# Nanobody substitutions against a Desmospora HPr family protein

## The starting interface

The starting design is a nanobody (VHH) modelled against a PTS HPr component family protein from Desmospora. All structures and binding effects described here are computed, and none is measured. Numbering runs sequentially along each chain.

Target: MRVERTLYVERIWSIQEMAVFVSMARELDNPITLEYRSGTANGKGLLGIVSLMMKVTTGETIRLVVSGSGASDAMAALLKQLPLGIVADPKNQNCVSHTL

Starting nanobody: EVQLVESGGGLVQPGGSLRLSCAASGRTFSSLDMGWFRQAPGKGRELVASITSDGRDTYYPDSVEGRFTISRDNAKRMVYLQMNSLRAEDTAVYYCAAEDPAYGRPATLYWGQGTQVTVSS

Modelled complex:
């Protein structure tokens, strides 16, 4: 199962805010990925997330991707804990099912 | 615990080159993602290069892309930053940083003490 959400970047995260996100992602068993244009980063790696986010400017979007069993519940958990300045787009969620 | 020691900073003329080194000790180096940050006077730290633990992926901001190259030697437990075509605005303290992306742990960066790079004619 693969669930996607578009995130609007209203403010660039600090390294500490990125670390909070990564720490939450590490508590989930699901594969988690952030995507920006053609680039991707593992949501469980802080330097990878920092590297991806340094290319993002205010007013742009990034895509959060969660896969595996319980991906929808894991996505909901992550979205509730997003740092200030990142806003999920409730109308652009894409759910792509994978046959296991 | 990881300890990081930078070296290779100094004074260099505009257009010149400099190579920074970062020696890592402590936990397994081959599992660490590594990066270089810099901090100019009165400014925050900014990432200037990062490299994954296996060395396959590198990242640079536009301000240094094409001029700076990060590399690593896992056998020697070293990370390098080759800086070419240096400009006055590259003047900063440069910090080596490391992260172990182990699951189930709070994310944090380990930092070196920094090495000064000054670009001046």
């Amino acid at each position: 199962m693969r669930v996607e959400r578009t995130l609007y970047v209203e403010r660039i995260w600090s390294i500490q805010e990125m670390a909070v996100f990564v720490s939450m992602a590490r508590e989930l068993d699901n594969p988690i990925t952030l995507e920006y244009r053609s680039g991707t980063a593992n949501g469980k790696g802080l330097l990878g997330i920092v590297s991806l986010m340094m290319k993002v400017t205010t007013g742009e979007t990034i895509r959060l991707v969660v896969s595996g069993s319980g991906a929808s519940d894991a996505m909901a958990a992550l979205l509730k804990q997003l740092p200030l300045g990142i806003v999920a787009d409730p109308k652009n969620q894409n759910c792509v099912s994978h046959t296991l | 615990e990881v300890q990081l020691v930078e070296s290779g900073g100094g004074l260099v003329q505009p257009g010149g080159s400099l190579r920074l080194s970062c020696a890592a000790s402590g936990r397994t180096f081959s599992s660490l993602d590594m990066g270089w940050f810099r901090q100019a006077p009165g400014k925050g730290r900014e990432l200037v290069a990062s490299i994954t633990s296996d060395g396959r992926d590198t990242y640079y901001p536009d301000s240094v892309e094409g001029r700076f190259t990060i590399s690593r030697d896992n056998a020697k437990r070293m990370v390098y930053l080759q800086m070419n075509s240096l400009r006055a605005e590259d003047t900063a303290v440069y910090y080596c940083a490391a992260e172990d992306p182990a699951y189930g742990r709070p994310a944090t960066l380990y930092w070196g003490q920094g090495t000064q790079v000054t670009v001046s004619s």

The nanobody lies against a largely helical surface. In CDR3, E99 forms a salt bridge with target R26, A107 rests on target A19, V22 and L46, and L109 covers target L46 and L47. Binder D33 and F37 also meet target L47, while the nanobody's own L47, a framework residue, lies on target V50, S51 and M54. CDR2 reaches target S51.

Each design is compared with the parent sequence, meaning the best so far. Substitutions always refer to the nanobody.

## CDR3 and its neighbours around target R26, L46 and L47

The first design is E99N+G104S+T108E. Besides its salt bridge, E99 hydrogen-bonds to the backbone of target L46 and L47. G104 makes a backbone bond with target R26, and T108 grazes target L46. The design is level with the parent sequence by the score and is not kept. N99 still hydrogen-bonds to R26 and the L46 backbone, and binder D100 gains a backbone bond to R26, perhaps offsetting the lost salt bridge and G104 bond.

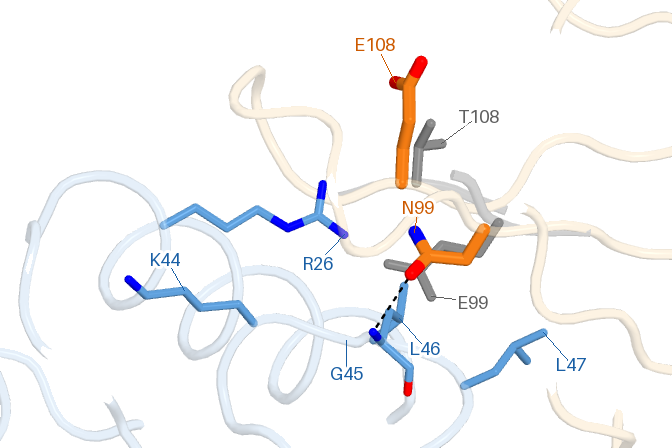
E99N and T108E near target R26, L46 and L47, with old side chains gray, new ones orange and target residues blue. Only one of the repeated predictions is pictured each time, with dashes for its possible hydrogen bonds; the text counts only contacts that most of the models share.

D33G+L109H alters a CDR1 contact with target L47 and the leucine covering target L46 and L47. By the score, it is inferior. No reliable placement emerges, possibly because a missing side chain and a polar ring leave these hydrophobic residues poorly covered.

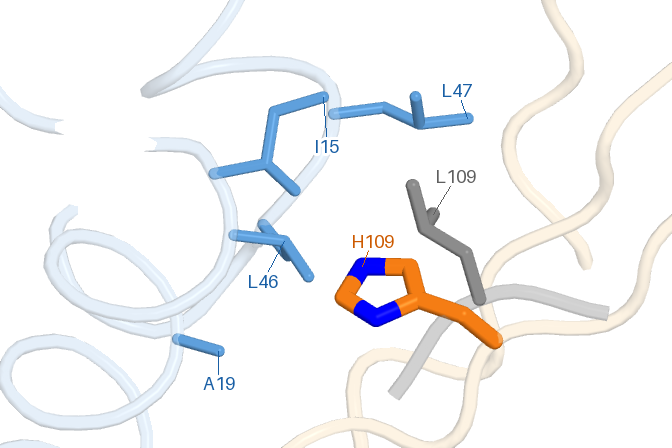
L109H, overlaid on the earlier pose, near target L46 and L47.

P106L replaces a CDR3 proline that only brushes target S23 and R26. It is superior by the score and becomes the parent sequence. Leucine makes equally little contact, but binder F37 now reaches target V50, and binder Y60 and D62 engage target K55 through a backbone bond and a salt bridge. R105 loses its backbone bond to target R26. Removing the rigid proline may let the nanobody settle differently.

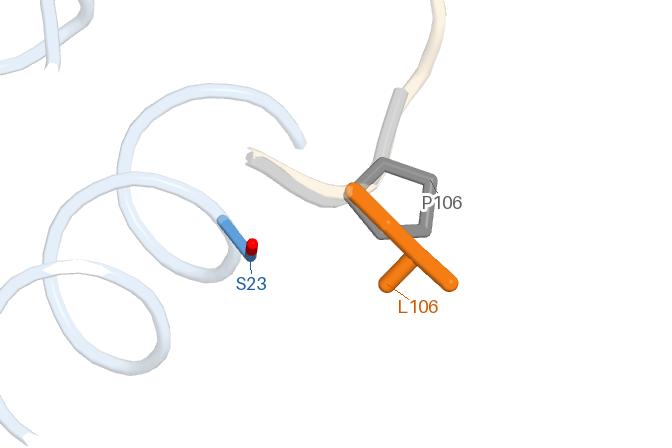
P106L beside target S23.

E99I+T108S+L109V changes the salt-bridging glutamate, a marginal threonine and the leucine over target L46 and L47. This combination is far inferior by the score, and its placement is uncertain. Isoleucine cannot bond to target R26 through its side chain, and valine has less reach than leucine. Either could contribute.

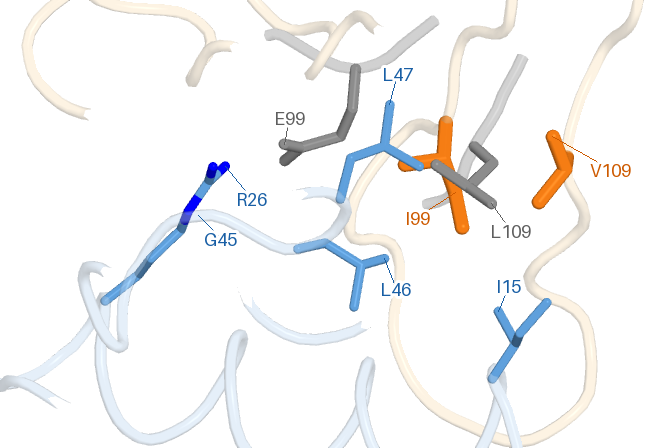
E99I and L109V near target R26, L46 and L47.

In Y59L+P101S, the original CDR2 tyrosine rests on target S51, and the CDR3 proline skims target R26, K44 and G45. The result is inferior by the score. L59 still meets S51, but S101 has no persistent contact and binder D33 leaves target L47. Reduced packing may outweigh the new backbone hydrogen bonds involving binder E99 and G104.

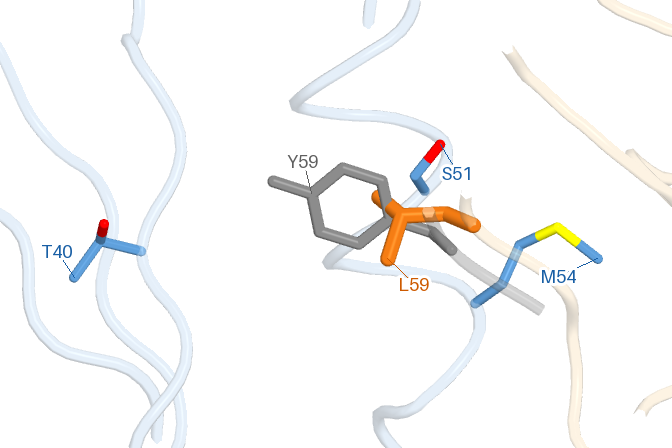
Y59L near target T40, S51 and M54.

A107P replaces the alanine that sits on target A19, V22 and L46 and bonds through its backbone to target S23. The score is essentially unchanged, so the parent sequence stands. Proline has no amide hydrogen and loses that bond, but it contacts all four residues. Compact nonpolar packing may compensate, along with new hydrogen bonds from binder Y59 and G104.

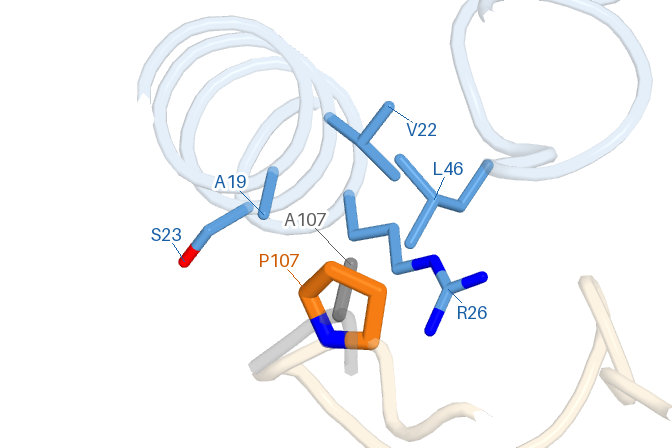
A107P among target A19, V22, S23 and L46.

E99D+T108I shortens the acid paired with target R26 and replaces the threonine grazing target L46. Superior by the score, this pair is carried forward. D99 keeps the salt bridge and the bond to the L46 backbone, although it no longer rests on target L47. I108 makes no lasting contact, and binder Y60 loses its bond to target K55. A shorter acid may hold the same partners with less flexibility, but the contacts show no clear source of the gain.

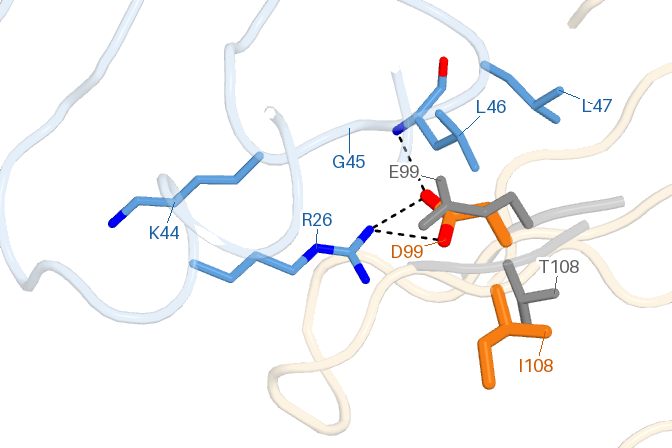
E99D and T108I near target R26, G45 and L46.

## CDR1, CDR2 and CDR3 around target S51 and the K44–G45 loop

S50V+D99I+L106Y changes the CDR2 serine bonded to target S51, the acid paired with target R26, and a leucine at the edge of target S23 and R26. By the score it is far inferior, with no dependable binding mode. The loss of two polar anchors is a plausible cause.

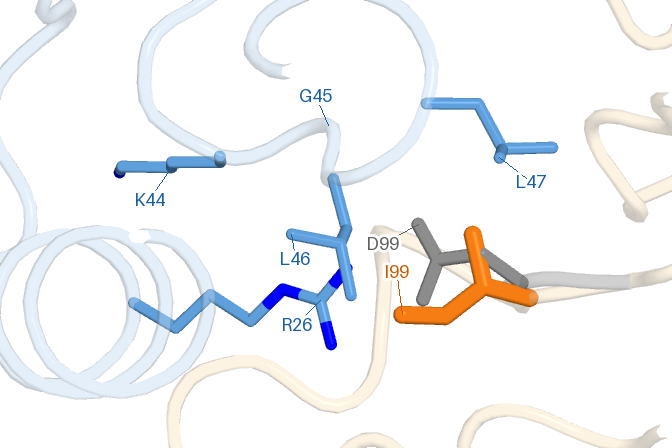
D99I, overlaid on the earlier pose, near target R26 and L46.

S50H alone replaces the serine that hydrogen-bonds to target S51. It ties with the parent sequence by the score and is set aside. Histidine preserves the bond and adds contact with target L47, suggesting room for a larger polar residue without an evident benefit.

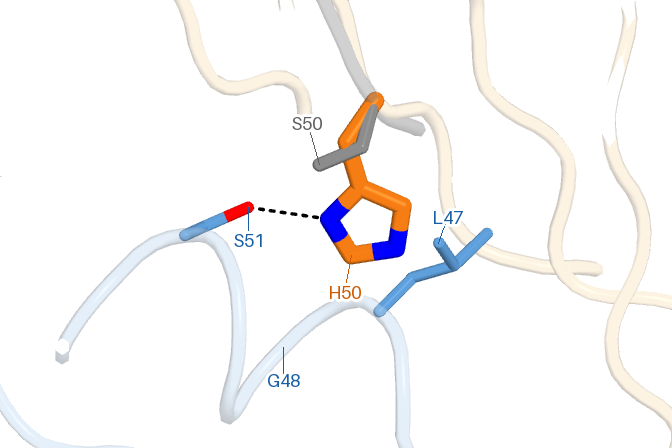
S50H near target L47, G48 and S51.

G35V+R105Y replaces a CDR1 glycine just touching target L47 and a CDR3 arginine lightly contacting target S23, R26 and E27. The design proves far inferior by the score and cannot be placed reliably. Such faint contacts explain little, though valine might crowd the space beside L47.

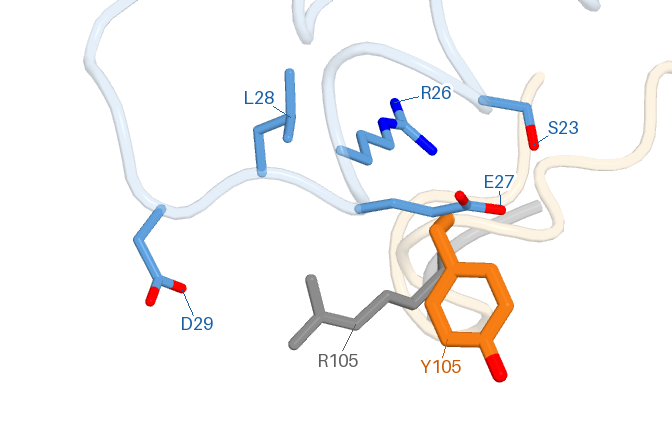
R105Y near target S23, R26 and E27.

S53Y+P101F+A102L enlarges three residues. P101 rests on target G45, whereas S53 in CDR2 and A102 in CDR3 have no persistent target contact. This design is superior by the score and becomes the parent sequence. F101 spreads over target N42, K44 and G45, and binder D100 gains a backbone bond to target R26. Y53 and L102 stay off the target. An aromatic ring plausibly suits the exposed loop around a glycine, although its contribution is not isolated.

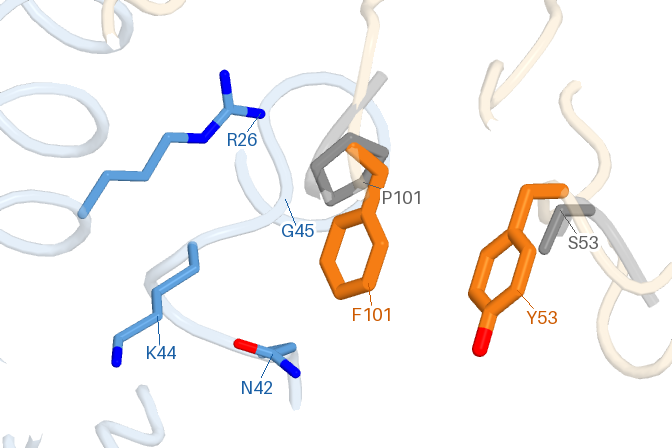
P101F and S53Y, with target R26, N42, K44 and G45.

Y59H+D99I replaces the tyrosine now lying on target S51 and K55, together with the aspartate bonded to target R26 and the L46 backbone. It is far inferior by the score. Like the earlier designs containing I99, it has no well-defined placement, which points to a need for polarity here, although I99 always has accompanying substitutions.

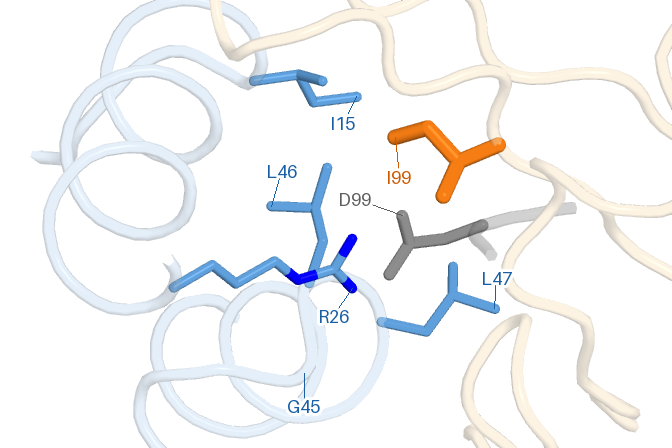
D99I near target R26, G45 and L46.

## CDR3 along the target helix from A19 to R26

D33N+G104T+R105D alters the contact with target L47, a glycine whose backbone bonds to target R26, and the arginine skimming target S23 and R26. The score marks it as far inferior. All three positions keep those contacts, while binder F101 loses target K44 and D99 gains target L47. These small differences do not explain so large a decline.

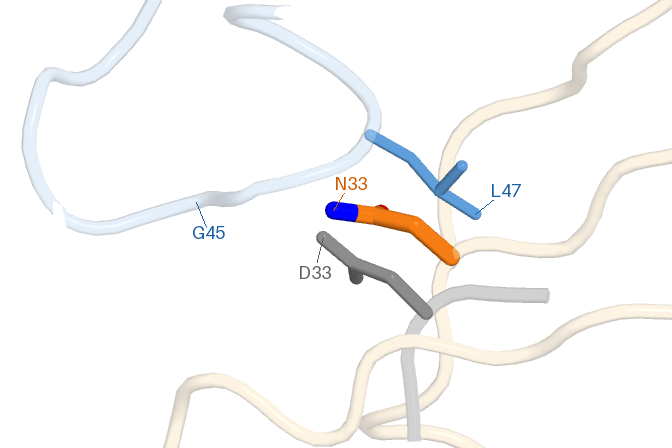
D33N near target G45 and L47.

D100E lengthens a residue whose backbone bonds to target R26. Though conservative, the substitution is far inferior by the score. E100 has no lasting target contact and the nanobody shifts, with binder L47 leaving target S51 and M54, and Y59 also leaving S51. Aspartate may support a CDR3 shape that positions the rest of the interface.

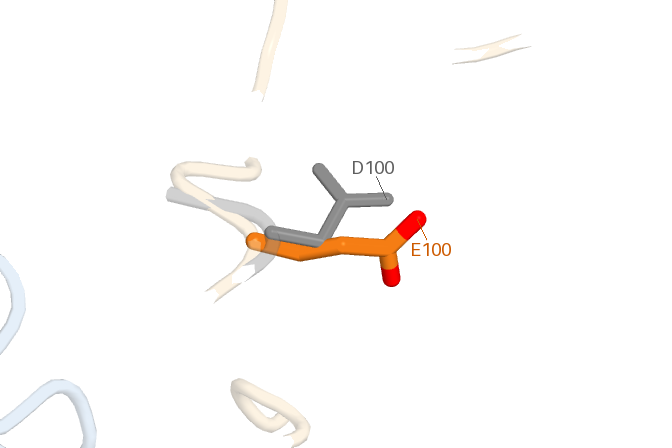
D100E, with the earlier binder overlaid on the new pose and no target residue close enough to draw.

A107S adds a hydroxyl to the alanine seated on target A19, V22 and L46. By the score, serine is inferior. It keeps A19, V22 and the backbone bond to target S23, but loses L46. Binder D99 also loses its bond to the L46 backbone, and L106 its backbone bond to target R26. Since proline is tolerated, this site appears to prefer a nonpolar side chain.

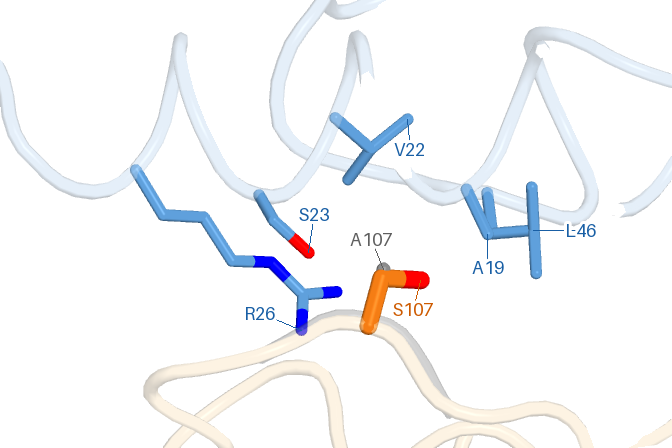
A107S among target A19, V22, S23 and L46.

G104A+R105L again changes the glycine bonded to target R26 and the lightly engaged arginine beside it. The pair is inferior by the score. A104 keeps its bond and L105 lies against target R26 and E27, but binder D100 and L106 lose their backbone bonds to R26. The added packing may come at the expense of loop geometry.

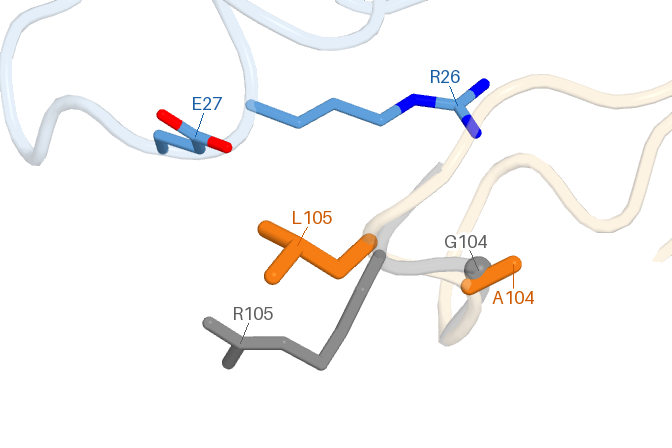
G104A and R105L near target R26 and E27.

A97Y+A107T replaces two CDR3 alanines, one grazing target L47 and the other seated on target A19, V22 and L46. The outcome is far inferior by the score, and the model finds no convincing placement. Tyrosine may be too bulky, and threonine brings another hydroxyl to the nonpolar site. Their effects cannot be separated.

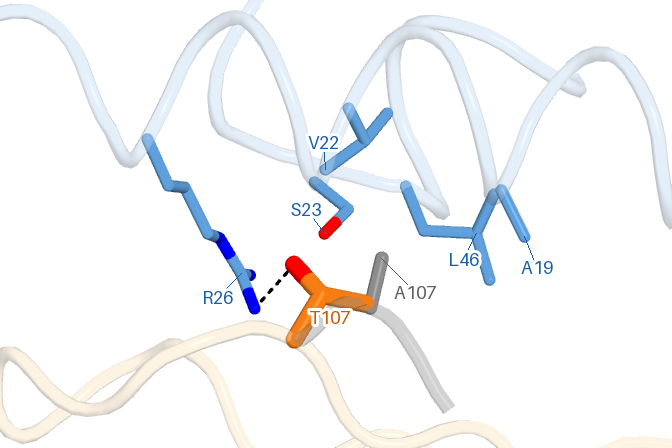
A107T among target A19, V22, S23 and L46.

## The final interface and its preferences

The best design carries S53Y+E99D+P101F+A102L+P106L+T108I. It is far superior to the starting design by the score, and its interface is predicted with confidence.

Final nanobody: EVQLVESGGGLVQPGGSLRLSCAASGRTFSSLDMGWFRQAPGKGRELVASITYDGRDTYYPDSVEGRFTISRDNAKRMVYLQMNSLRAEDTAVYYCAADDFLYGRLAILYWGQGTQVTVSS

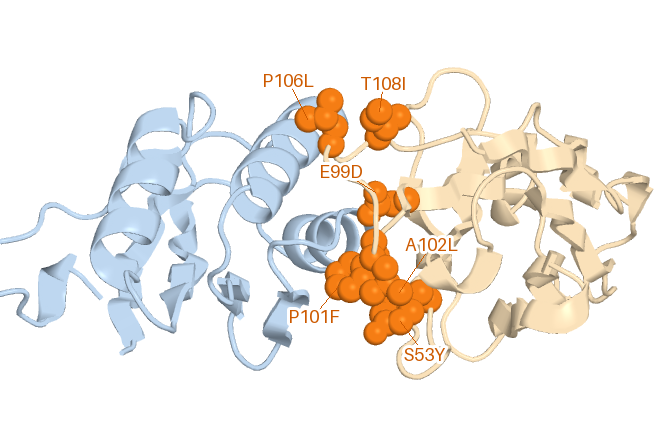
The final complex, with the target pale blue, the nanobody pale orange and side chains that differ from the start as orange spheres.

The predictions favor a CDR3 that holds target R26 with an acid at position 99, aspartate in the best design, supported by backbone bonds from binder D100, G104 and L106. They favor compact nonpolar packing at 107 against target A19, V22 and L46, and leucine over proline at 106. Phenylalanine at 101, over target N42, K44 and G45, belongs to a favorable combination.

The remaining interface rests on binder D33, F37 and L109 around target L47, and on binder L47 and Y59 along the helix bearing target S51. Position 50 accepts serine or histidine as a hydrogen-bond partner for S51.

The predictions argue most directly against glutamate at 100 and serine at 107. Evidence from combined substitutions also discourages isoleucine at 99, replacing L109 or Y59, and adding bulk at 35 or 97.